# Shaping a minibinder for an IraD/Gp25-like protein

Our target is a bacterial IraD/Gp25-like domain-containing protein, possibly just one domain of it. The site we are looking at combines helices and loops, with hydrophobic side chains lying among several arginines.

Here is the target: MSGNESFLGTGFSFPISVDNTGNIAQSRYENSIADSIHIILSTSRGERVMRPDFGCNLNDLVFAPNNARTLALAKHYVEEALTRWEHRIVLQDVSVQSDPDRENQINVKIRYLVRSVNTYFNMVYPFYLERGELDTQSQLG

And here is our starting binder, 92 residues long: SKEVEKTLEEFEKKFKKTDSIKEKAIIAKDLAKKFSNKLKGKNKKYLEILFRPTQELLELSEKTEDKEELEIIFATIESFFDMIVAIIEKSQ

Folding the sequences together gives this model.
Amino acid sequence: MSGNESFLGTGFSFPISVDNTGNIAQSRYENSIADSIHIILSTSRGERVMRPDFGCNLNDLVFAPNNARTLALAKHYVEEALTRWEHRIVLQDVSVQSDPDRENQINVKIRYLVRSVNTYFNMVYPFYLERGELDTQSQLG
Amino acid sequence: SKEVEKTLEEFEKKFKKTDSIKEKAIIAKDLAKKFSNKLKGKNKKYLEILFRPTQELLELSEKTEDKEELEIIFATIESFFDMIVAIIEKSQ
């Protein structure tokens, strides 16, 4: 018997009022986590009066070359942002791969444990690097 | 817009002045609700998605005395407020 399957004690059960359709309520909770991850990763850090560092450094890699260093940085930035801002999960793994069909896209695969249900989930976050092709063409002119 | 930025600053000040999970949740929900009909597409969906879990987290906080659970709830509500602000700003 796992000794600590409710890391948060009894506080994170879904409400009884949704128990007749508990499958639906749990699905909404899991979707809310996935959408939270998207919001965190898609938000560039910028100056805010009250929260200047919210967001993810992943967005600093727009225009970076699609190489092993960029993939490693993307992994670290995603790990940092999700650990800092999404408290309902425990990150298990972040792996980053170049998209096989798009030279300026990387795919961030995220495996995480949802604390309240002690269940693993996977999602893929595509990230678009944008290309430096315009700089090369301006030199050819 | 300047009016949206002024509204966000007012909500941010109210949010920071309290350490109450209940008050923070209400402030976050009020902000999401104020803008939910003004946004479209995924941004509207994201505000709607954040509204319900914020209420659920408040209700859970009233059922538990576990300090670690309360800390996670508090931090999640703070992150939700920041996400709501970011969604509204990005929609401008």

The binder meets the site mainly through its third and fourth helices, with a little help from helix 1. In each round we apply a mutation to the best design so far and compare the two. Every structure and outcome you will meet is computed rather than measured.

## Helix 3 and helix 1

We begin with Leu60Ile, in helix 3, where the binder's leucine rests against target Phe12. The design ranks about the same. The binder shifts on the target, and the isoleucine meets target Phe7 instead, so perhaps one hydrophobic contact stands in for another. We keep the leucine.

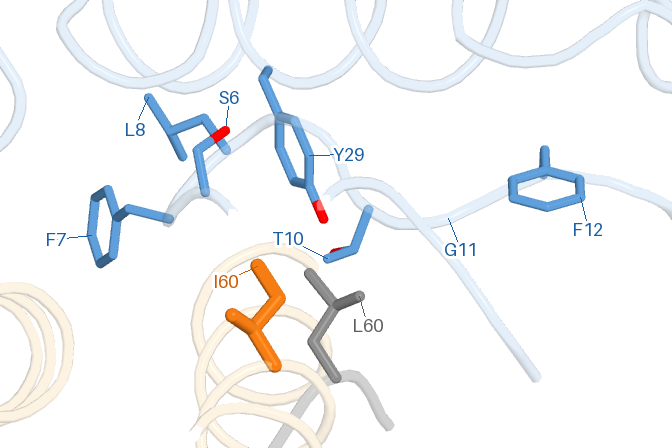
Leu60Ile near target Phe7, Phe12 and Tyr29, with the old side chain in gray, the new one in orange and target residues in blue. Throughout, dashed lines are the polar contacts of just the one model drawn; some don't hold up in repeat predictions, and the text doesn't count them.

Leu60Glu now puts a charge where that leucine touches target Phe12. Predicted affinity is essentially unchanged. Glutamate lies against target Gly11 and Phe12, while binder Arg52 is no longer close to target Arg28. This position may be exposed enough to leave a charge in water. The starting design stays.

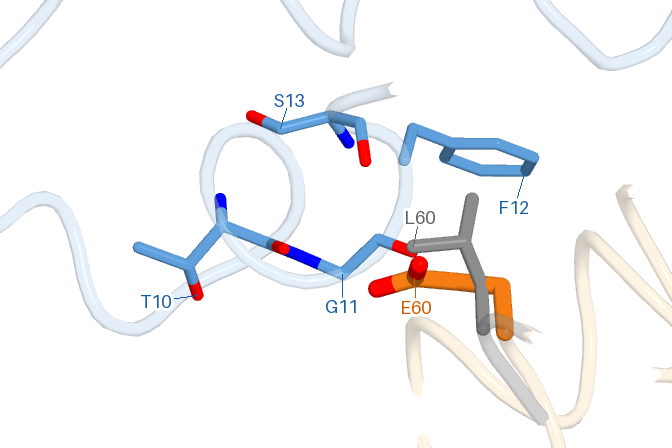
Leu60Glu beside the target stretch from Thr10 to Ser13.

Over in helix 1, Lys16Glu reverses the charge of a residue that only grazes target Met50. The variant is predicted to bind about as well, and we leave it aside. With the binder repositioned, glutamate brushes target Arg51. Opposite charges can attract, but this encounter is probably too glancing to matter.

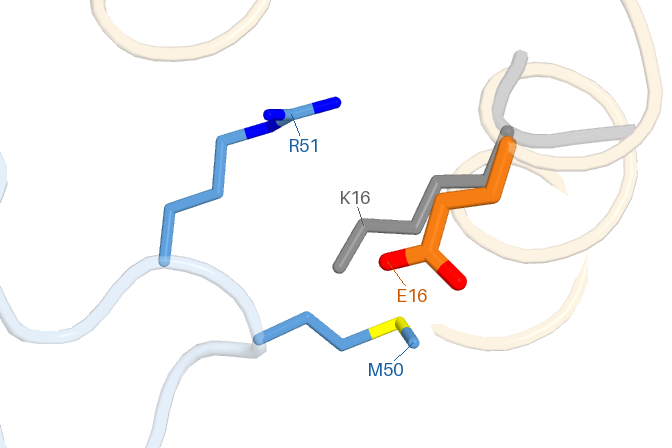
Lys16Glu with target Met50 and Arg51.

## The faces of helices 3 and 4

Ala86Gly removes a methyl group from helix 4, one that sits against target Phe54. This is predicted to diminish binding. Glycine makes no lasting contact, the binder moves, and its Lys90 loses a hydrogen bond to the backbone of target Ser42. The methyl likely fills useful space, and glycine also tends to loosen a helix. Alanine remains.

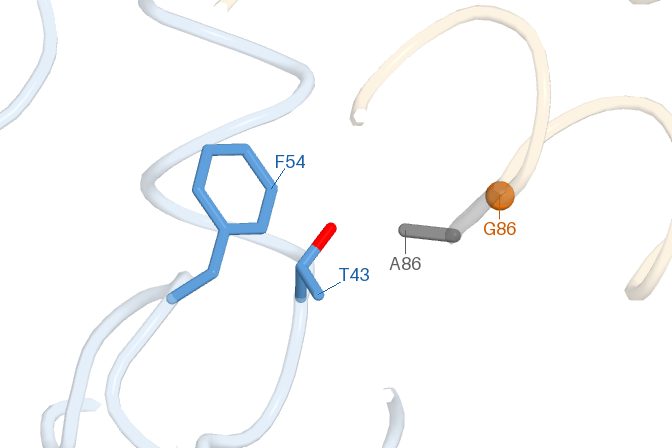
Ala86Gly next to target Thr43 and Phe54.

In helix 3, Arg52Trp replaces a positive charge lying near another, target Arg28. The ranking hardly moves. In a shifted arrangement, tryptophan just skims that arginine. The pairing of like charges apparently costs little, or the ring offers little in exchange, and we do not adopt it.

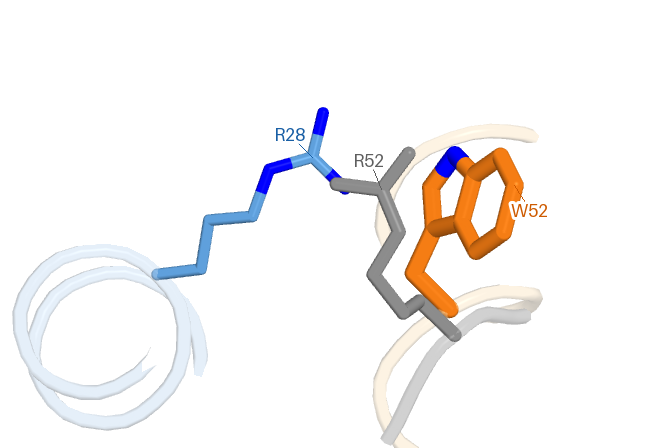
Arg52Trp alongside target Arg28.

Back in helix 4, Met83Lys changes a side chain nestled among target Ser36, Ile39, Ile40 and Phe54. Predicted affinity decreases sharply, and the binder can no longer be placed reliably on the target. Lysine is long and flexible like methionine, but burying its charge in this largely hydrophobic patch would presumably be expensive. We retain methionine.

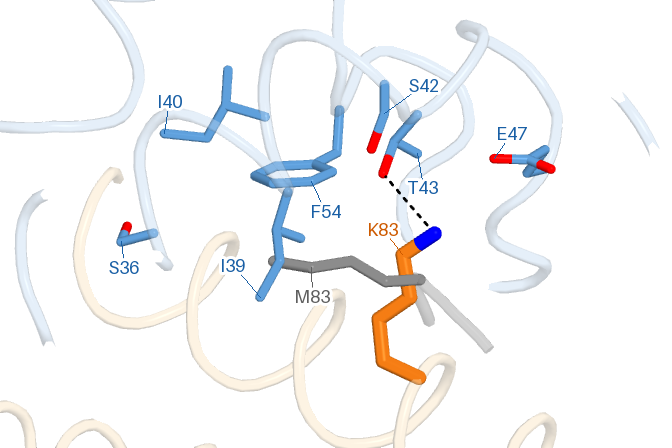
Met83Lys among target Ser36, Ile39, Ile40 and Phe54.

One turn away is Ser79Ile. The binder's serine hydrogen-bonds to target His87 and to the backbone of target Trp85. The variant ranks far lower and is dropped, with no dependable bound structure to inspect. An isoleucine side chain can make neither bond, and its branched bulk may also crowd the target loop.

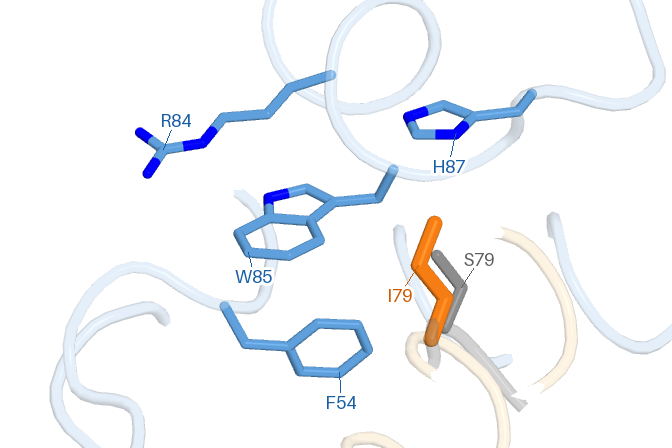
Ser79Ile with target Phe54, Arg84, Trp85 and His87.

Ile49Leu rearranges a helix 3 side chain that leans on target Asp35. This mutation is expected to enhance affinity. The binder adjusts its position, but leucine touches the same aspartate, so the contacts alone do not explain the gain. Leucine's shape, or its greater preference for helices, may be responsible. We carry Ile49Leu forward in the best design so far.

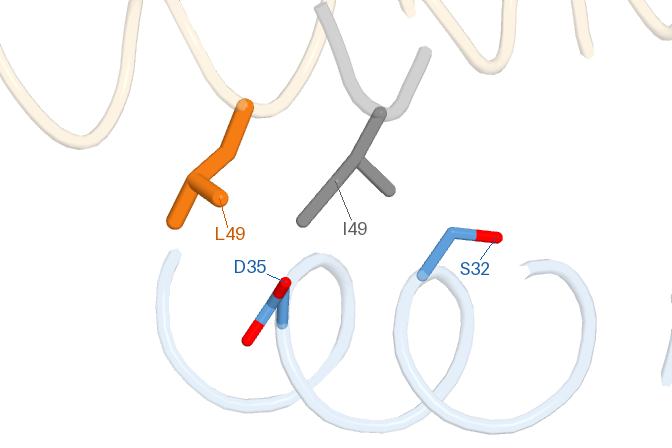
Ile49Leu near target Ser32 and Asp35.

## The start of helix 4

Glu69Leu swaps an acid for a hydrophobic residue at a binder position with no consistent target contact. The design ranks higher. Leucine itself only brushes target Ser116, but the binder settles differently. Its Tyr46 gains a hydrogen bond to target Ser42, and its Ile72 gains contact with target Arg115. Binder Asp82 trades target Phe54 for Trp85, while binder Met83 lets go of target Ile39. The benefit may therefore be indirect, coming from how the whole binder sits. The best design so far is now Ile49Leu/Glu69Leu.

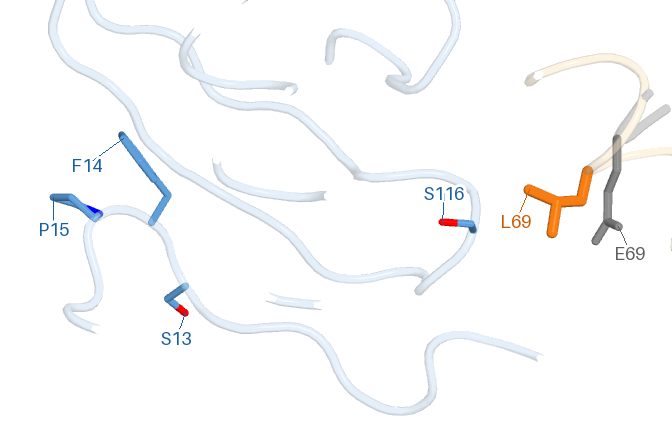
Glu69Leu with target Ser13, Phe14, Pro15 and Ser116.

## Opposite target Asp35 and Ile39

On this background, Leu49Ile restores the original residue where leucine now lightly touches target Asp35 and Ile39. It is predicted to bind worse. Isoleucine actually sits more firmly against both, but binder Glu56 loses contact with target Arg28. Closer local packing need not help the whole interface, it seems. Leucine has now been preferred in two backgrounds, and it stays.

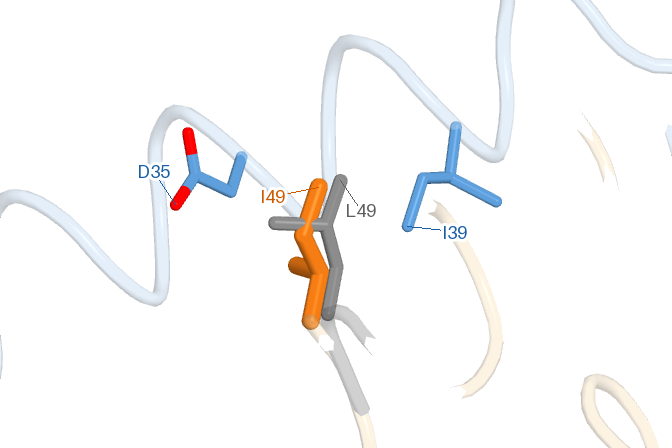
Leu49Ile facing target Asp35 and Ile39.

Next door, Leu50Phe enlarges a binder side chain that rests on target Ile39. We see a large decrease in predicted affinity. The ring still meets that isoleucine, binder Leu8 reaches target Met50, and binder Asp82 gains a salt bridge to target Arg51. However, binder Tyr46 loses its hydrogen bond to target Ser42, and binder Glu56 parts from target Arg28. The extra bulk plausibly disturbs the surrounding fit, so we keep leucine.

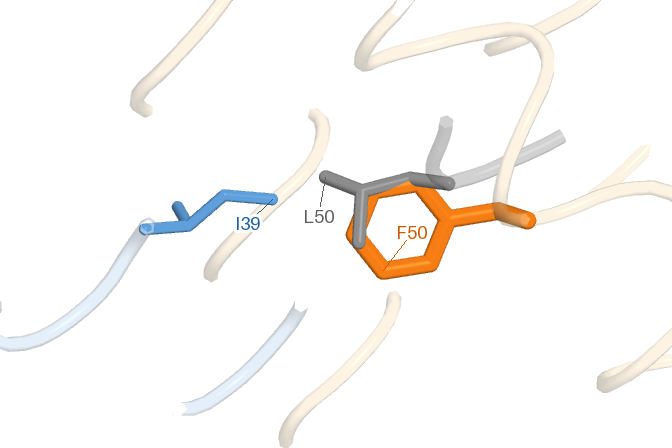
Leu50Phe against target Ile39.

## The ends of helices 4 and 3

Lys90Asp reverses a charge near the binder's C terminus, where lysine currently touches target Thr43 and hydrogen-bonds to the backbone of target Ser44. This is expected to reduce affinity greatly, and no trustworthy bound arrangement emerges. Aspartate is short, cannot donate that hydrogen bond, and may be repelled by backbone carbonyl oxygens, though we have no reliable contacts to check this against. We discard it.

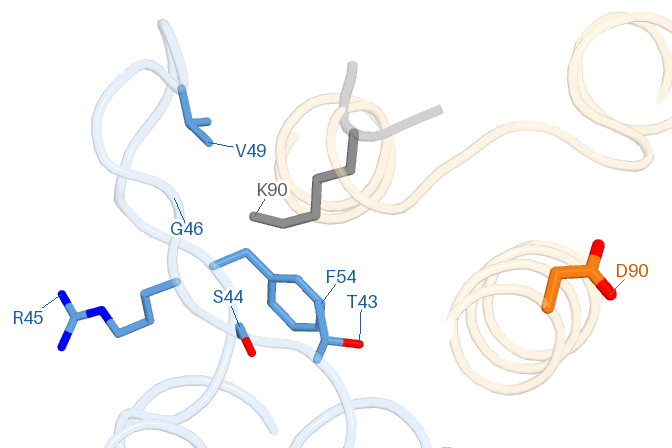
Lys90Asp, with the variant overlaid on the earlier design's pose, near target Thr43, Ser44 and Arg45.

At the end of helix 3, Lys63Asn shortens and neutralizes a residue in faint contact with target Ser6. Predicted binding holds about steady. Asparagine grazes target Pro15, and binder Ser79 loses its packing against target Trp85. Position 63 seems peripheral with either residue, and the mutation is not kept.

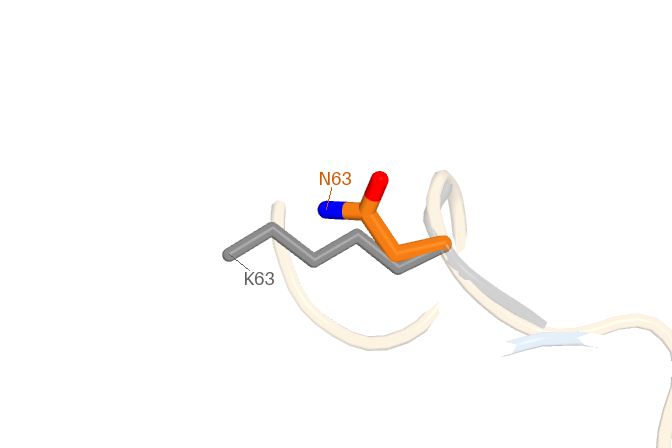
Lys63Asn, with the old binder overlaid on the new pose and no target residue near enough to draw.

## Around target Arg88 and Arg28

Phe80Met replaces a helix 4 ring that lies against target Arg88. The variant ranks lower. Methionine makes only slight contact with the arginine, which suggests that a broad, flat ring supports it better than a thin, flexible chain does. Aromatic faces are common partners for arginine, and we hold on to this one.

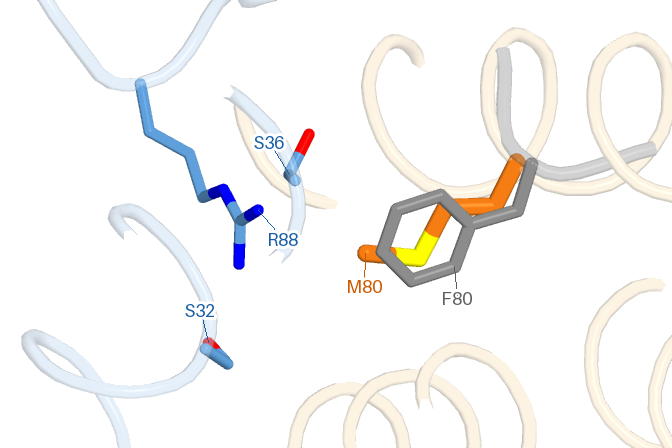
Phe80Met with target Ser32, Ser36 and Arg88.

With Arg52Tyr, we revisit the binder arginine near target Arg28. There is no appreciable change in predicted affinity. Tyrosine finds no steady partner. Elsewhere, binder Glu9 and Glu12 come to rest on target Met50, while the latter glutamate loses its salt bridge to target Arg51. As with tryptophan, the identity of residue 52 appears to matter little, and arginine remains.

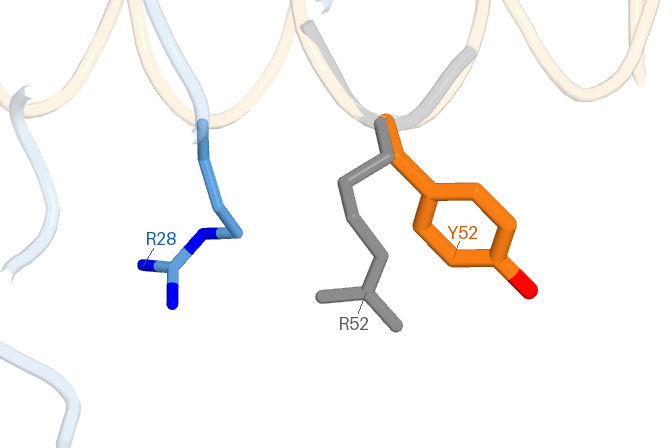
Arg52Tyr shown with target Arg28.

Thr76Leu puts a larger, nonpolar side chain in helix 4, where threonine sits against target Arg88. This design is predicted to bind far worse, and its placement on the target becomes uncertain. A reasonable guess is that leucine needs more room than this polar loop allows. We stay with threonine.

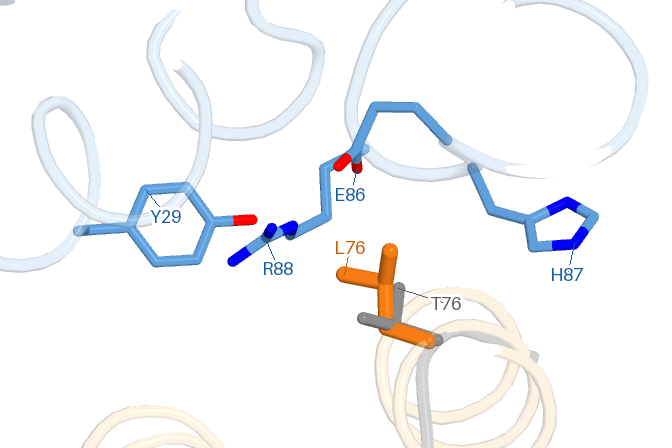
Thr76Leu, with the variant overlaid on the earlier design's pose, beside target Tyr29, Glu86, His87 and Arg88.

## From target Thr43 back to Asp35

Lys90Gln offers a neutral amide in place of the binder lysine that contacts target Thr43 and the backbone of target Ser44. It is predicted to boost binding. Glutamine only skims target Thr43 and Arg48. Farther off, binder Leu8 meets target Met50, and binder Asp82 packs against target Arg51 and forms a salt bridge with it, although binder Ser79 loses its packing on target Trp85.

So the lysine's charge and hydrogen bond look dispensable. A neutral, helix-friendly residue may suit this arginine-rich loop without aspartate's drawbacks. The distant gains could help too, but they also appear with Leu50Phe, so they guarantee nothing. Lys90Gln joins the best design so far.

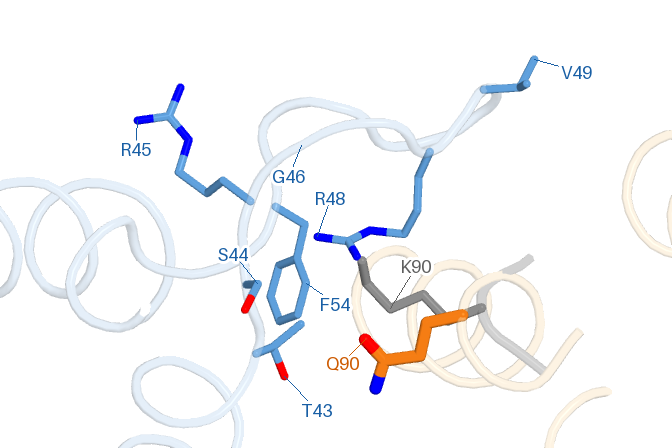
Lys90Gln by target Thr43, Ser44, Arg48 and Val49.

Leu49Asn brings a polar side chain of similar size to the spot where binder leucine rests on target Asp35. The design ranks much lower. Asparagine does hydrogen-bond to the aspartate, and as the binder shifts, its Asp82 gains contact with target Phe54, and its Met83 with target Ser36 and Ile39. But binder Leu8 leaves target Met50, binder Leu60 leaves target Phe14, and binder Tyr46 loses its bond to target Ser42. The new hydrogen bond probably cannot repay the altered fit, and asparagine, like isoleucine, favors helices less than leucine does. We keep leucine.

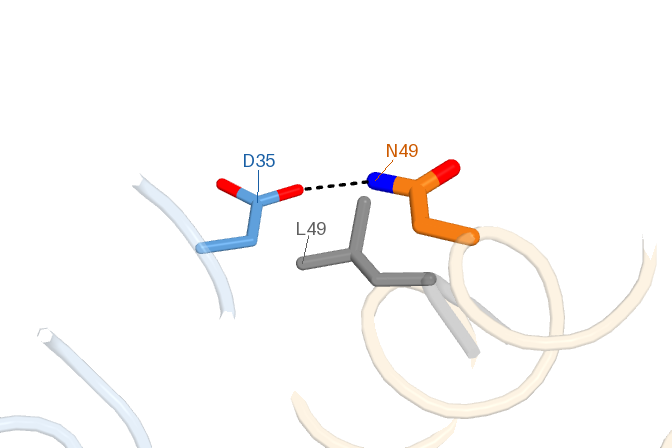
Leu49Asn opposite target Asp35.

## The whole interface

The best design overall carries Ile49Leu/Glu69Leu/Lys90Gln. It ranks far higher than the starting design, and its interface is predicted with confidence.

Here is its sequence: SKEVEKTLEEFEKKFKKTDSIKEKAIIAKDLAKKFSNKLKGKNKKYLELLFRPTQELLELSEKTEDKELLEIIFATIESFFDMIVAIIEQSQ

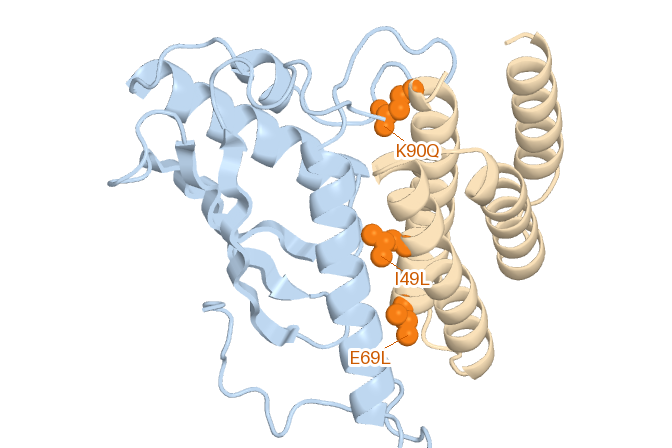
The final complex, with the target in pale blue, the binder in pale orange and the side chains that differ from the start as orange spheres.

So what does this target want from a binder? Along helix 4, the predictions favor close matching of size and chemistry. Binder Met83 supplies an uncharged, hydrophobic chain for target Ile40 and Phe54, and binder Ala86 adds a methyl group against the same ring. Small, polar Ser79 on the binder hydrogen-bonds to the target's Trp85 backbone and His87. Target Arg88 is best served by the binder's compact Thr76 and aromatic Phe80.

On helix 3, the predictions favor leucine at both 49 and 50, facing target Asp35 and Ile39, with binder Tyr46 bonding to target Ser42 nearby. Toward the ends of helix 4, they favor leucine at 69 and neutral glutamine at 90, though neither makes much direct contact. The final model also pairs target arginines with binder acids: Arg28 with Glu56, Arg51 with Glu12 and Asp82, and Arg115 with Glu68. No round tests those pairs directly.

Binder positions 16, 52, 60 and 63 tolerate the substitutions tried, without predicted gain. What the predictions advise against is a buried charge at 83, larger hydrophobic residues at 50, 76 or 79, glycine at 86, giving up the ring at 80, aspartate at 90, and isoleucine or asparagine at 49, even when the replacement offers an attractive new contact.